# A nanobody against the strand surface of a single-strand DNA-binding protein

This site on the single-strand DNA-binding protein of Pseudobutyrivibrio poses a problem of mixed chemistry. Its strands and adjoining loops set aromatic and small hydrophobic side chains among basic, acidic and neutral polar ones. A binder has to cover the nonpolar surface while leaving the charged groups either a partner or access to water.

Target sequence: MLNEFRFLGRLAGDPVIAEKYTRFPLAVKQDKRGDVEVETDFFNMTCFGNTKKVVDEYLSEGKGKLVLVSGGVRNNTYEKDGEKKYEISFIVDRIDFCEKA

Starting nanobody (VHH): QVQLVESGGGLVQAGGSLRLSCAASGFTFTILEATWYRQAPGKEREWVAAIEFYGGETHYADSVKGRFTISRDNAKNTVYLQMNSLKPEDTAVYYCNVRILDEGFDFEQYWGQGTQVTVSA

In silico complex, binder last:
């Protein structure tokens, strides 16, 4: 079954590096609509394995850098303080750097 | 707990200037974006200016372009709105909105209480 996302955006902060995963916030600007001059959506990107290694090595201080990120979307249901919590996870399969260092 | 403290409002004559501040404090968090809104009596709240904390890009409503300047001080978690060439139609309560990423990787929004700006003819 097809399950894909593709975002062009800037890192809204430096990645948080854990042992088995790396996460970073991505800022994605939306087209102007109605009265809104600028609208930005923020998404948490999660990286494992090879994509984690790329992020850890090349984006550890990557705040503000422009990237093209693609991957798959997953549901993540967990419990916190006895309540069910629902989270959408963006799992990164590929990162393309859009600006030279 | 995140707190926003707005200041710098007041009464000013047309053609004058004011500088608004919005200082954010609380638990550990990263500010992503800050936005100034304003609301005049009997009118809907309108968007005024925005700034990105990660890239420094600024955006302005047409009604304030060239007169207002938004800026930030990342070390102090503070956003400023320099308002020059003030007009009576700029009279409103000005609200600061900040979007943050908390240490649990959750995106949150917070509003200030508002500060009154009054521009006399």

All structures and binding effects here are computed, and experiments might show something different. Residues are numbered sequentially along each chain, not by an antibody scheme. Each mutant is made from and compared with the template, the best design up to that point.

## CDR2 and the CDR3 loop

E52F is predicted to impair binding severely. In the template, the binder's Glu52 in CDR2 forms a salt bridge with target Lys29, whereas the mutant cannot be placed reliably on the target. The mutation both removes a charge and introduces a rigid ring, so crowding is a possible cause and the result does not establish a need for the salt bridge.

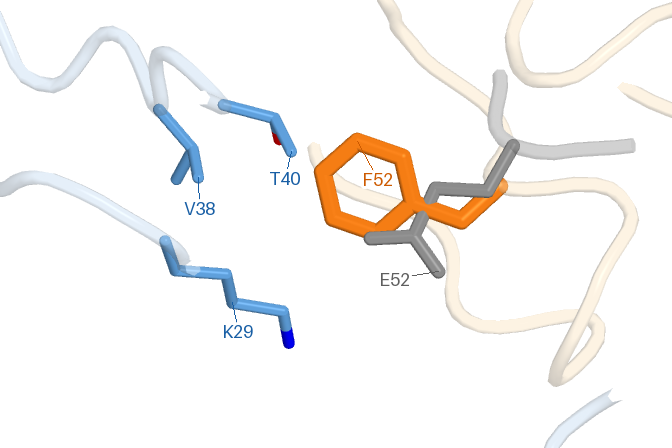
E52F beside target Lys29, Val38 and Thr40, with the old side chain in gray, the new one in orange and target residues in blue. Only one of the repeated predictions is pictured each time, with dashes for its possible hydrogen bonds; the discussion ignores those that don't recur across predictions.

G104N, in CDR3, is predicted to improve binding and joins the template. Neither the glycine nor the asparagine makes a lasting contact with the target, so contacts do not explain the gain. Replacing a flexible glycine may help settle the loop.

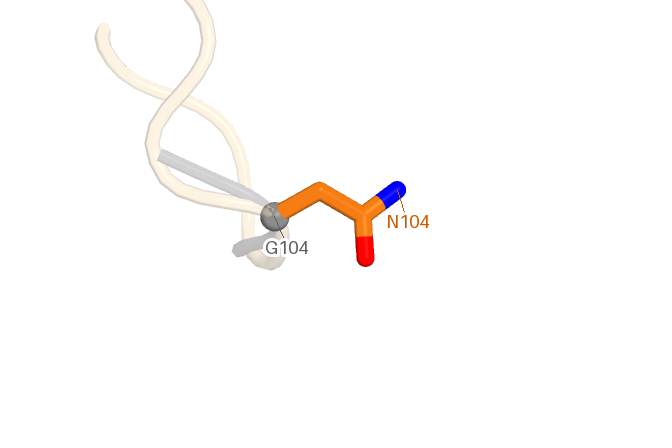
G104N, with no target residue near enough to be drawn.

For Y54N/F105W, the prediction is a large impairment. Binder Tyr54 normally lies against target Arg10, Ala12, Ala27, Phe42 and Lys63, while binder Phe105 covers target Val16, Arg23, Phe24, Pro25 and Asn44. With both patches altered, no dependable complex emerges, and this mutant alone cannot show which mutation is responsible.

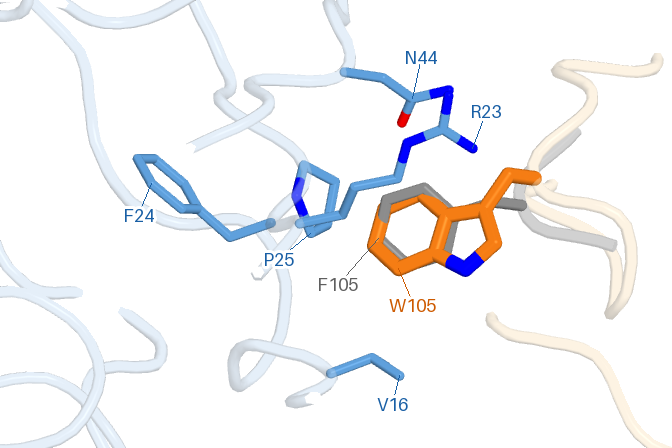
The F105W mutation of Y54N/F105W, with target Val16, Arg23, Phe24, Pro25 and Asn44.

Y54N alone is also predicted to impair binding greatly, so it is enough to account for the preceding result. Again the binder has no well-defined placement. Asparagine is probably too short and polar to replace a ring that spans the target's alanines, its Phe42 and the long side chains of its Arg10 and Lys63.

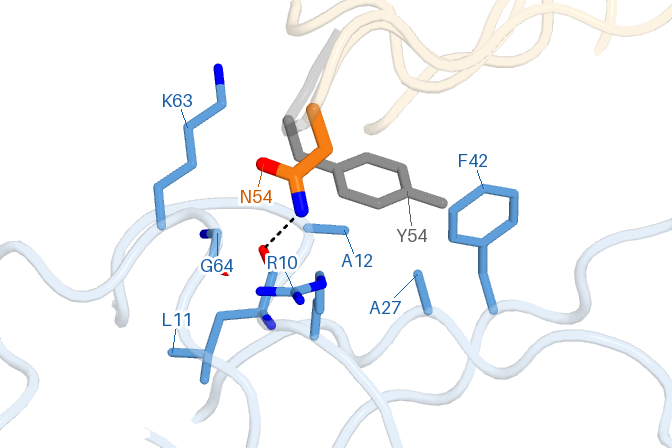
Y54N among target Arg10, Leu11, Ala12, Ala27, Phe42, Lys63 and Gly64.

## The CDR3 aromatics around target Pro25

F107Y is predicted to impair binding. Binder Phe107 rests on target Pro25, Phe42, Phe43 and Asn44. Tyrosine keeps Phe42 and Asn44 and adds a hydrogen bond to the latter, but gives up Pro25 and Phe43. Elsewhere, binder Glu33 gains a hydrogen bond to target Thr40 and contact with Phe42. Accommodating the hydroxyl seems to cost more in packing than these additions return.

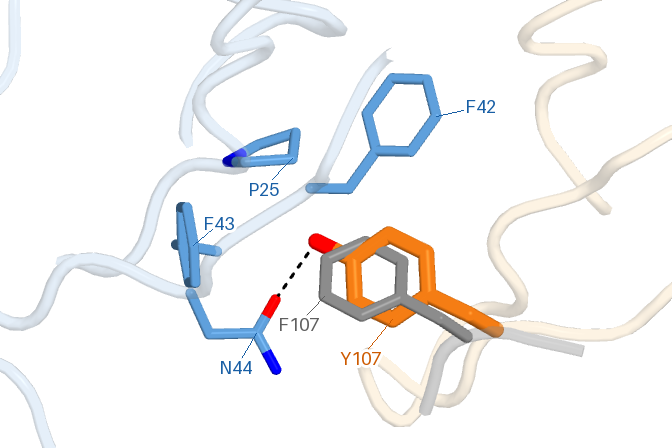
F107Y with target Pro25, Phe42, Phe43 and Asn44.

With F107M, predicted binding is strongly impaired. Of the ring's target partners, methionine retains only Phe42, and a new hydrogen bond from binder Thr30 to target Lys63 does not make up the difference. The position appears to need a broad, flat side chain as well as a hydrophobic one.

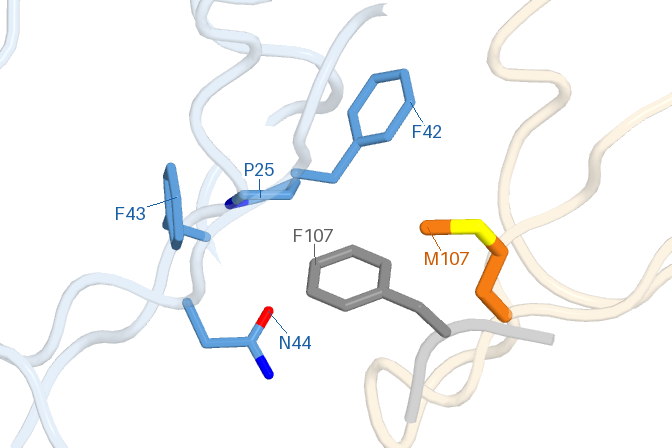
F107M with target Pro25, Phe42, Phe43 and Asn44.

F105W on its own is predicted to improve binding, and it is carried forward with G104N. Tryptophan keeps the contacts with target Val16, Arg23, Phe24, Pro25 and Asn44, including the backbone hydrogen bond to Asn44. Its larger ring system plausibly covers the same patch more fully. The hydrogen bond from binder Glu33 to target Thr40 also appears, although F107Y shows that this bond does not guarantee a gain.

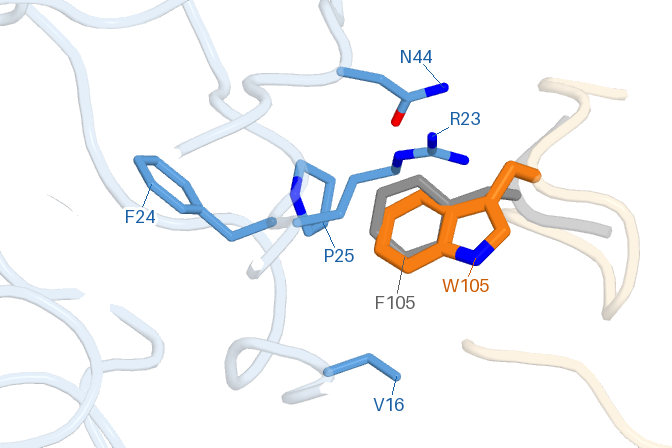
F105W against target Val16, Arg23, Phe24, Pro25 and Asn44.

Combining mutations in two loops, F53D/F107I is predicted to impair binding sharply, and it yields no trustworthy bound structure. Binder Phe53 has no persistent target partner, whereas Phe107 sits on the patch around target Phe42. Loss of that ring to a branched isoleucine is a reasonable suspect, but the new charge in CDR2 could also contribute.

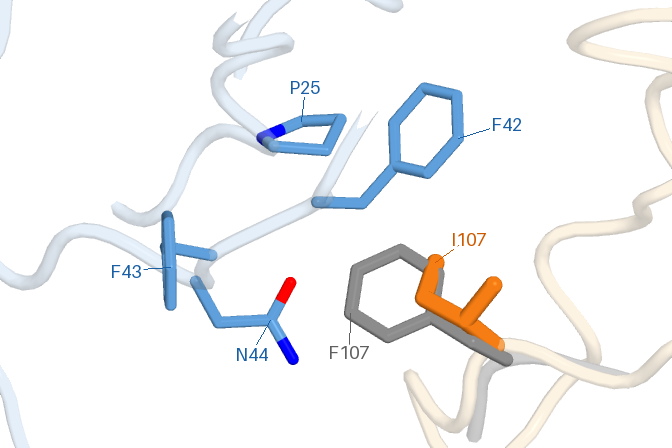
The F107I mutation of F53D/F107I, with target Pro25, Phe42, Phe43 and Asn44.

## Around target Lys29 and Phe42

E52L/G55A improves predicted binding, and both mutations enter the template. Binder Leu52 gives up the salt bridge and only grazes target Lys29 and Val38. Binder Ala55 just reaches target Arg10, where glycine made no regular contact. Binder Asp62 also comes near the like-charged target Glu37, which should be unfavorable.

These contacts do not readily explain the gain. Leucine may be easier to shield from water than glutamate while fitting where phenylalanine does not, or alanine may steady the loop. Neither mutation can be credited separately.

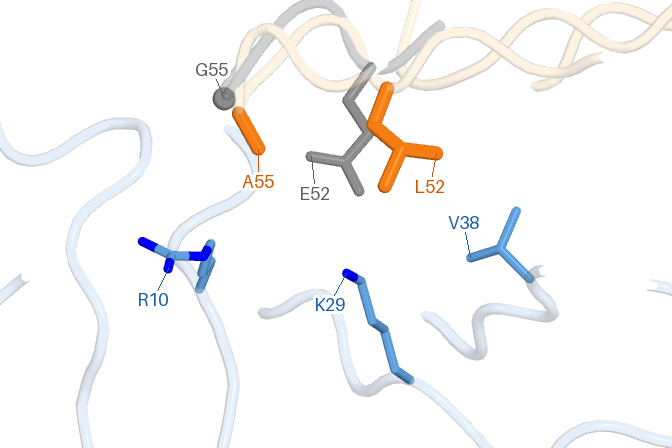
E52L/G55A near target Arg10, Lys29 and Val38.

L32Y/F107Y is predicted to impair binding heavily, leaving the bound arrangement uncertain. In the template, binder Leu32 in CDR1 fits against target Ala12 and Phe42. A tyrosine there may be too large, adding to the cost already seen for F107Y, though its own effect is not isolated.

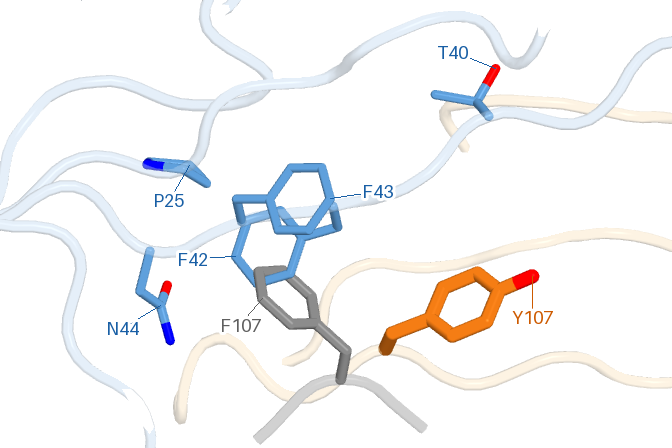
The F107Y mutation of L32Y/F107Y, with target Pro25, Thr40, Phe42, Phe43 and Asn44.

T30S leaves predicted binding essentially unchanged, and the template keeps Thr30. Neither side chain engages the target consistently, so the missing methyl group probably has little to do at the interface.

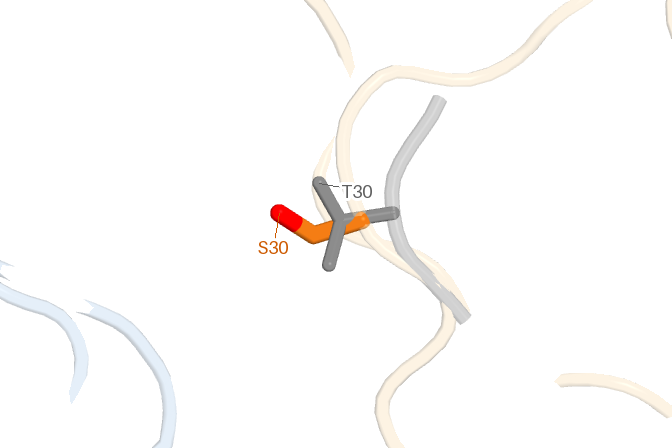
T30S, with no target residue close enough to show.

A large impairment is predicted for E57P/W105L, which has no reliable docked position. The mutations remove both the salt bridge from binder Glu57 to target Lys29 and the indole lying over target Val16, Arg23 and Pro25. Proline may also distort the CDR2 backbone. Any of these changes could contribute.

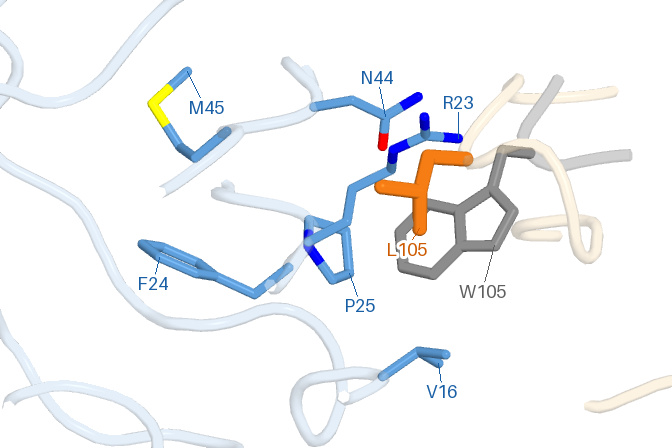
The W105L mutation of E57P/W105L, laid onto the template's pose, with target Val16, Arg23, Phe24, Pro25, Asn44 and Met45.

F107M, now in the template carrying Leu52, Ala55 and Trp105, is again predicted to impair binding severely. Methionine holds on to target Phe42 but loses Pro25, Phe43 and Asn44. The gains elsewhere in the binder apparently do not reduce its dependence on this ring.

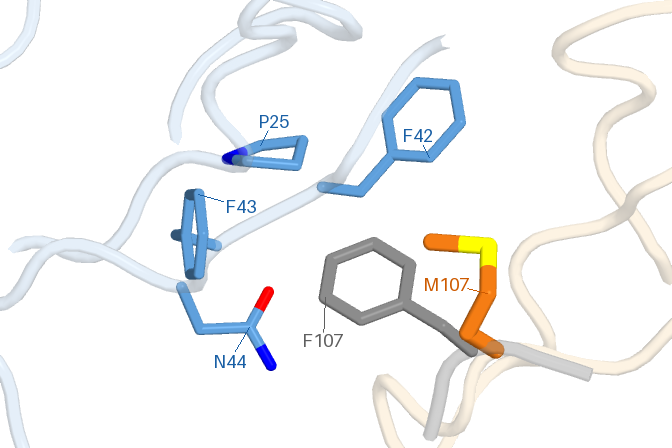
F107M in the updated template, with target Pro25, Phe42, Phe43 and Asn44.

D102S makes no appreciable difference to predicted binding and is not retained. Neither aspartate nor serine at this CDR3 position has a stable target contact, which suggests that the charge matters little here.

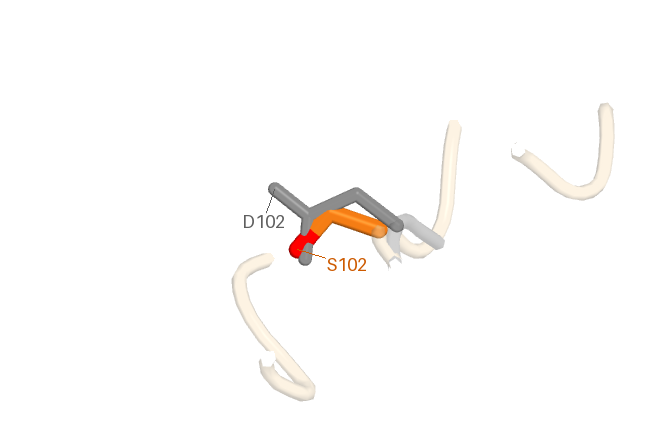
D102S, with no target residue within drawing range.

L32W is predicted to impair binding greatly, and the mutant settles into no convincing complex. Binder Leu32 meets target Ala12 and Phe42, which binder Tyr54 also touches. An indole probably overfills this shared space, a reading consistent with the mutant containing L32Y.

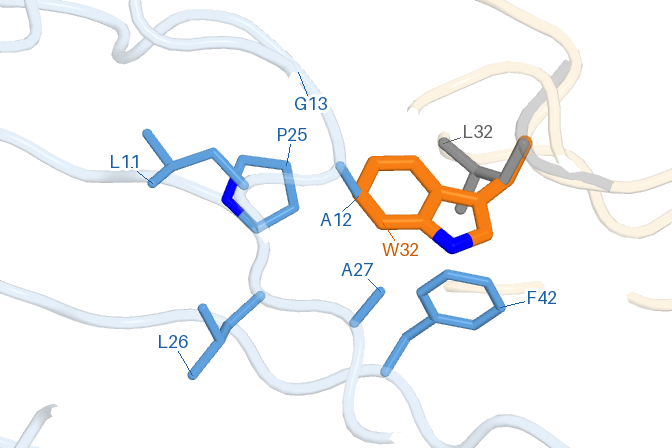
L32W laid onto the template's pose, with target Leu11, Ala12, Gly13, Pro25, Leu26, Ala27 and Phe42.

L52E/W105F, which restores two starting residues, is predicted to impair binding. Binder Glu52 regains its salt bridge to target Lys29, and binder Phe105 has the same partners as the tryptophan. However, binder Glu33 loses its hydrogen bond to target Thr40 and its contact with Phe42, and the binder's framework Trp47 leaves target Val36. The result agrees with the earlier benefit of F105W, without separating the two reversions.

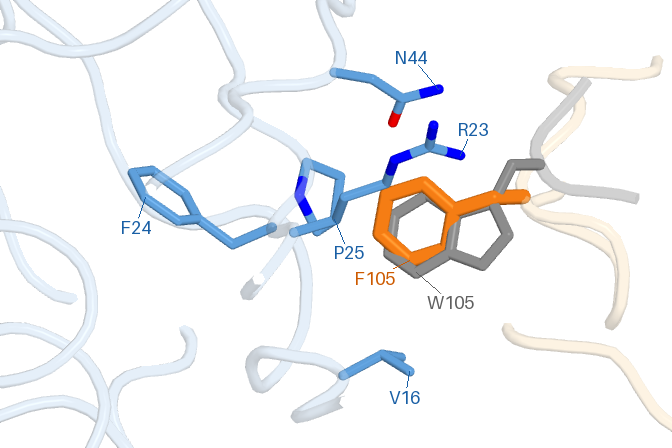
The W105F mutation of L52E/W105F, with target Val16, Arg23, Phe24, Pro25 and Asn44.

With E57D, predicted binding stays about level, so the template keeps Glu57. The shorter aspartate only brushes target Lys29 instead of forming a salt bridge, while binder Leu52 settles against target Val38. Either the bridge is worth little or the added packing offsets its loss.

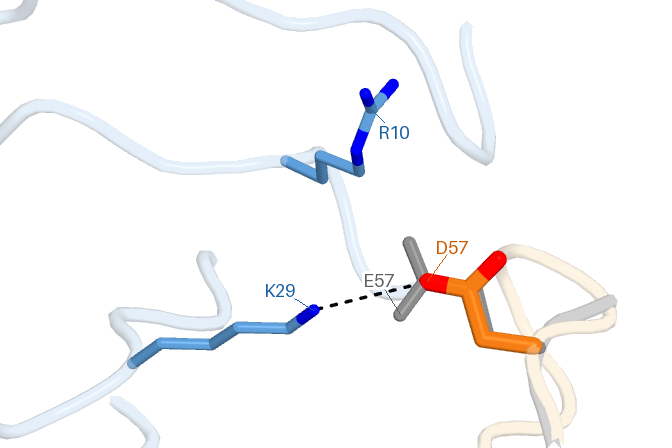
E57D near target Arg10 and Lys29.

## The whole interface

The best design carries E52L/G55A/G104N/F105W and is predicted to bind far better than the starting nanobody.

Its sequence: QVQLVESGGGLVQAGGSLRLSCAASGFTFTILEATWYRQAPGKEREWVAAILFYAGETHYADSVKGRFTISRDNAKNTVYLQMNSLKPEDTAVYYCNVRILDENWDFEQYWGQGTQVTVSA

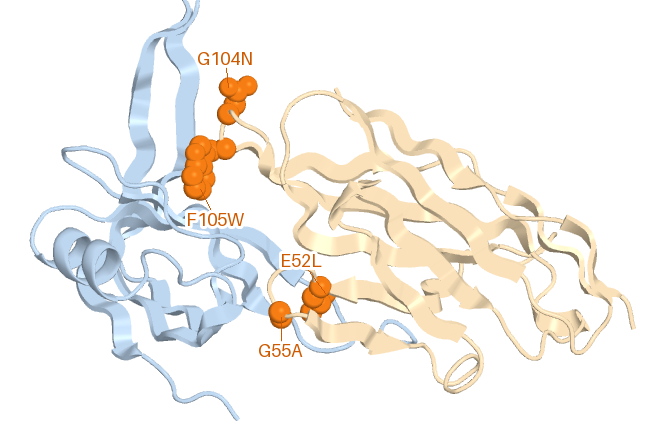
The final complex, with the target in pale blue, the binder in pale orange and the side chains that differ from the start as orange spheres.

The predictions favor a binder that covers the target's strands with closely fitted aromatic rings. These are tyrosine at binder position 54, over target Ala12, Ala27 and Phe42; tryptophan at 105, over target Val16, Arg23 and Pro25; and phenylalanine at 107, between target Pro25 and Phe42. Leucine suits binder position 32. Asparagine is preferred to glycine at 104, and Leu52 with Ala55 is favored as a pair, although contacts explain neither preference.

Around this core, binder Glu33 and Arg99 hydrogen-bond to target Thr40 and lie against Phe42, binder Leu101 meets target Pro25, and binder Trp47 and His59 contact the target loop from Val36 to Val38. None of these positions is tested by mutation, nor is binder Asp62, which remains near target Glu37.

Salt bridges to target Lys29 appear individually dispensable, and binder positions 30 and 102 tolerate serine. The predictions argue against bulky rings at binder positions 32 and 52, a small polar residue at 54, and either adding a hydroxyl to the ring at 107 or replacing it with a nonaromatic chain.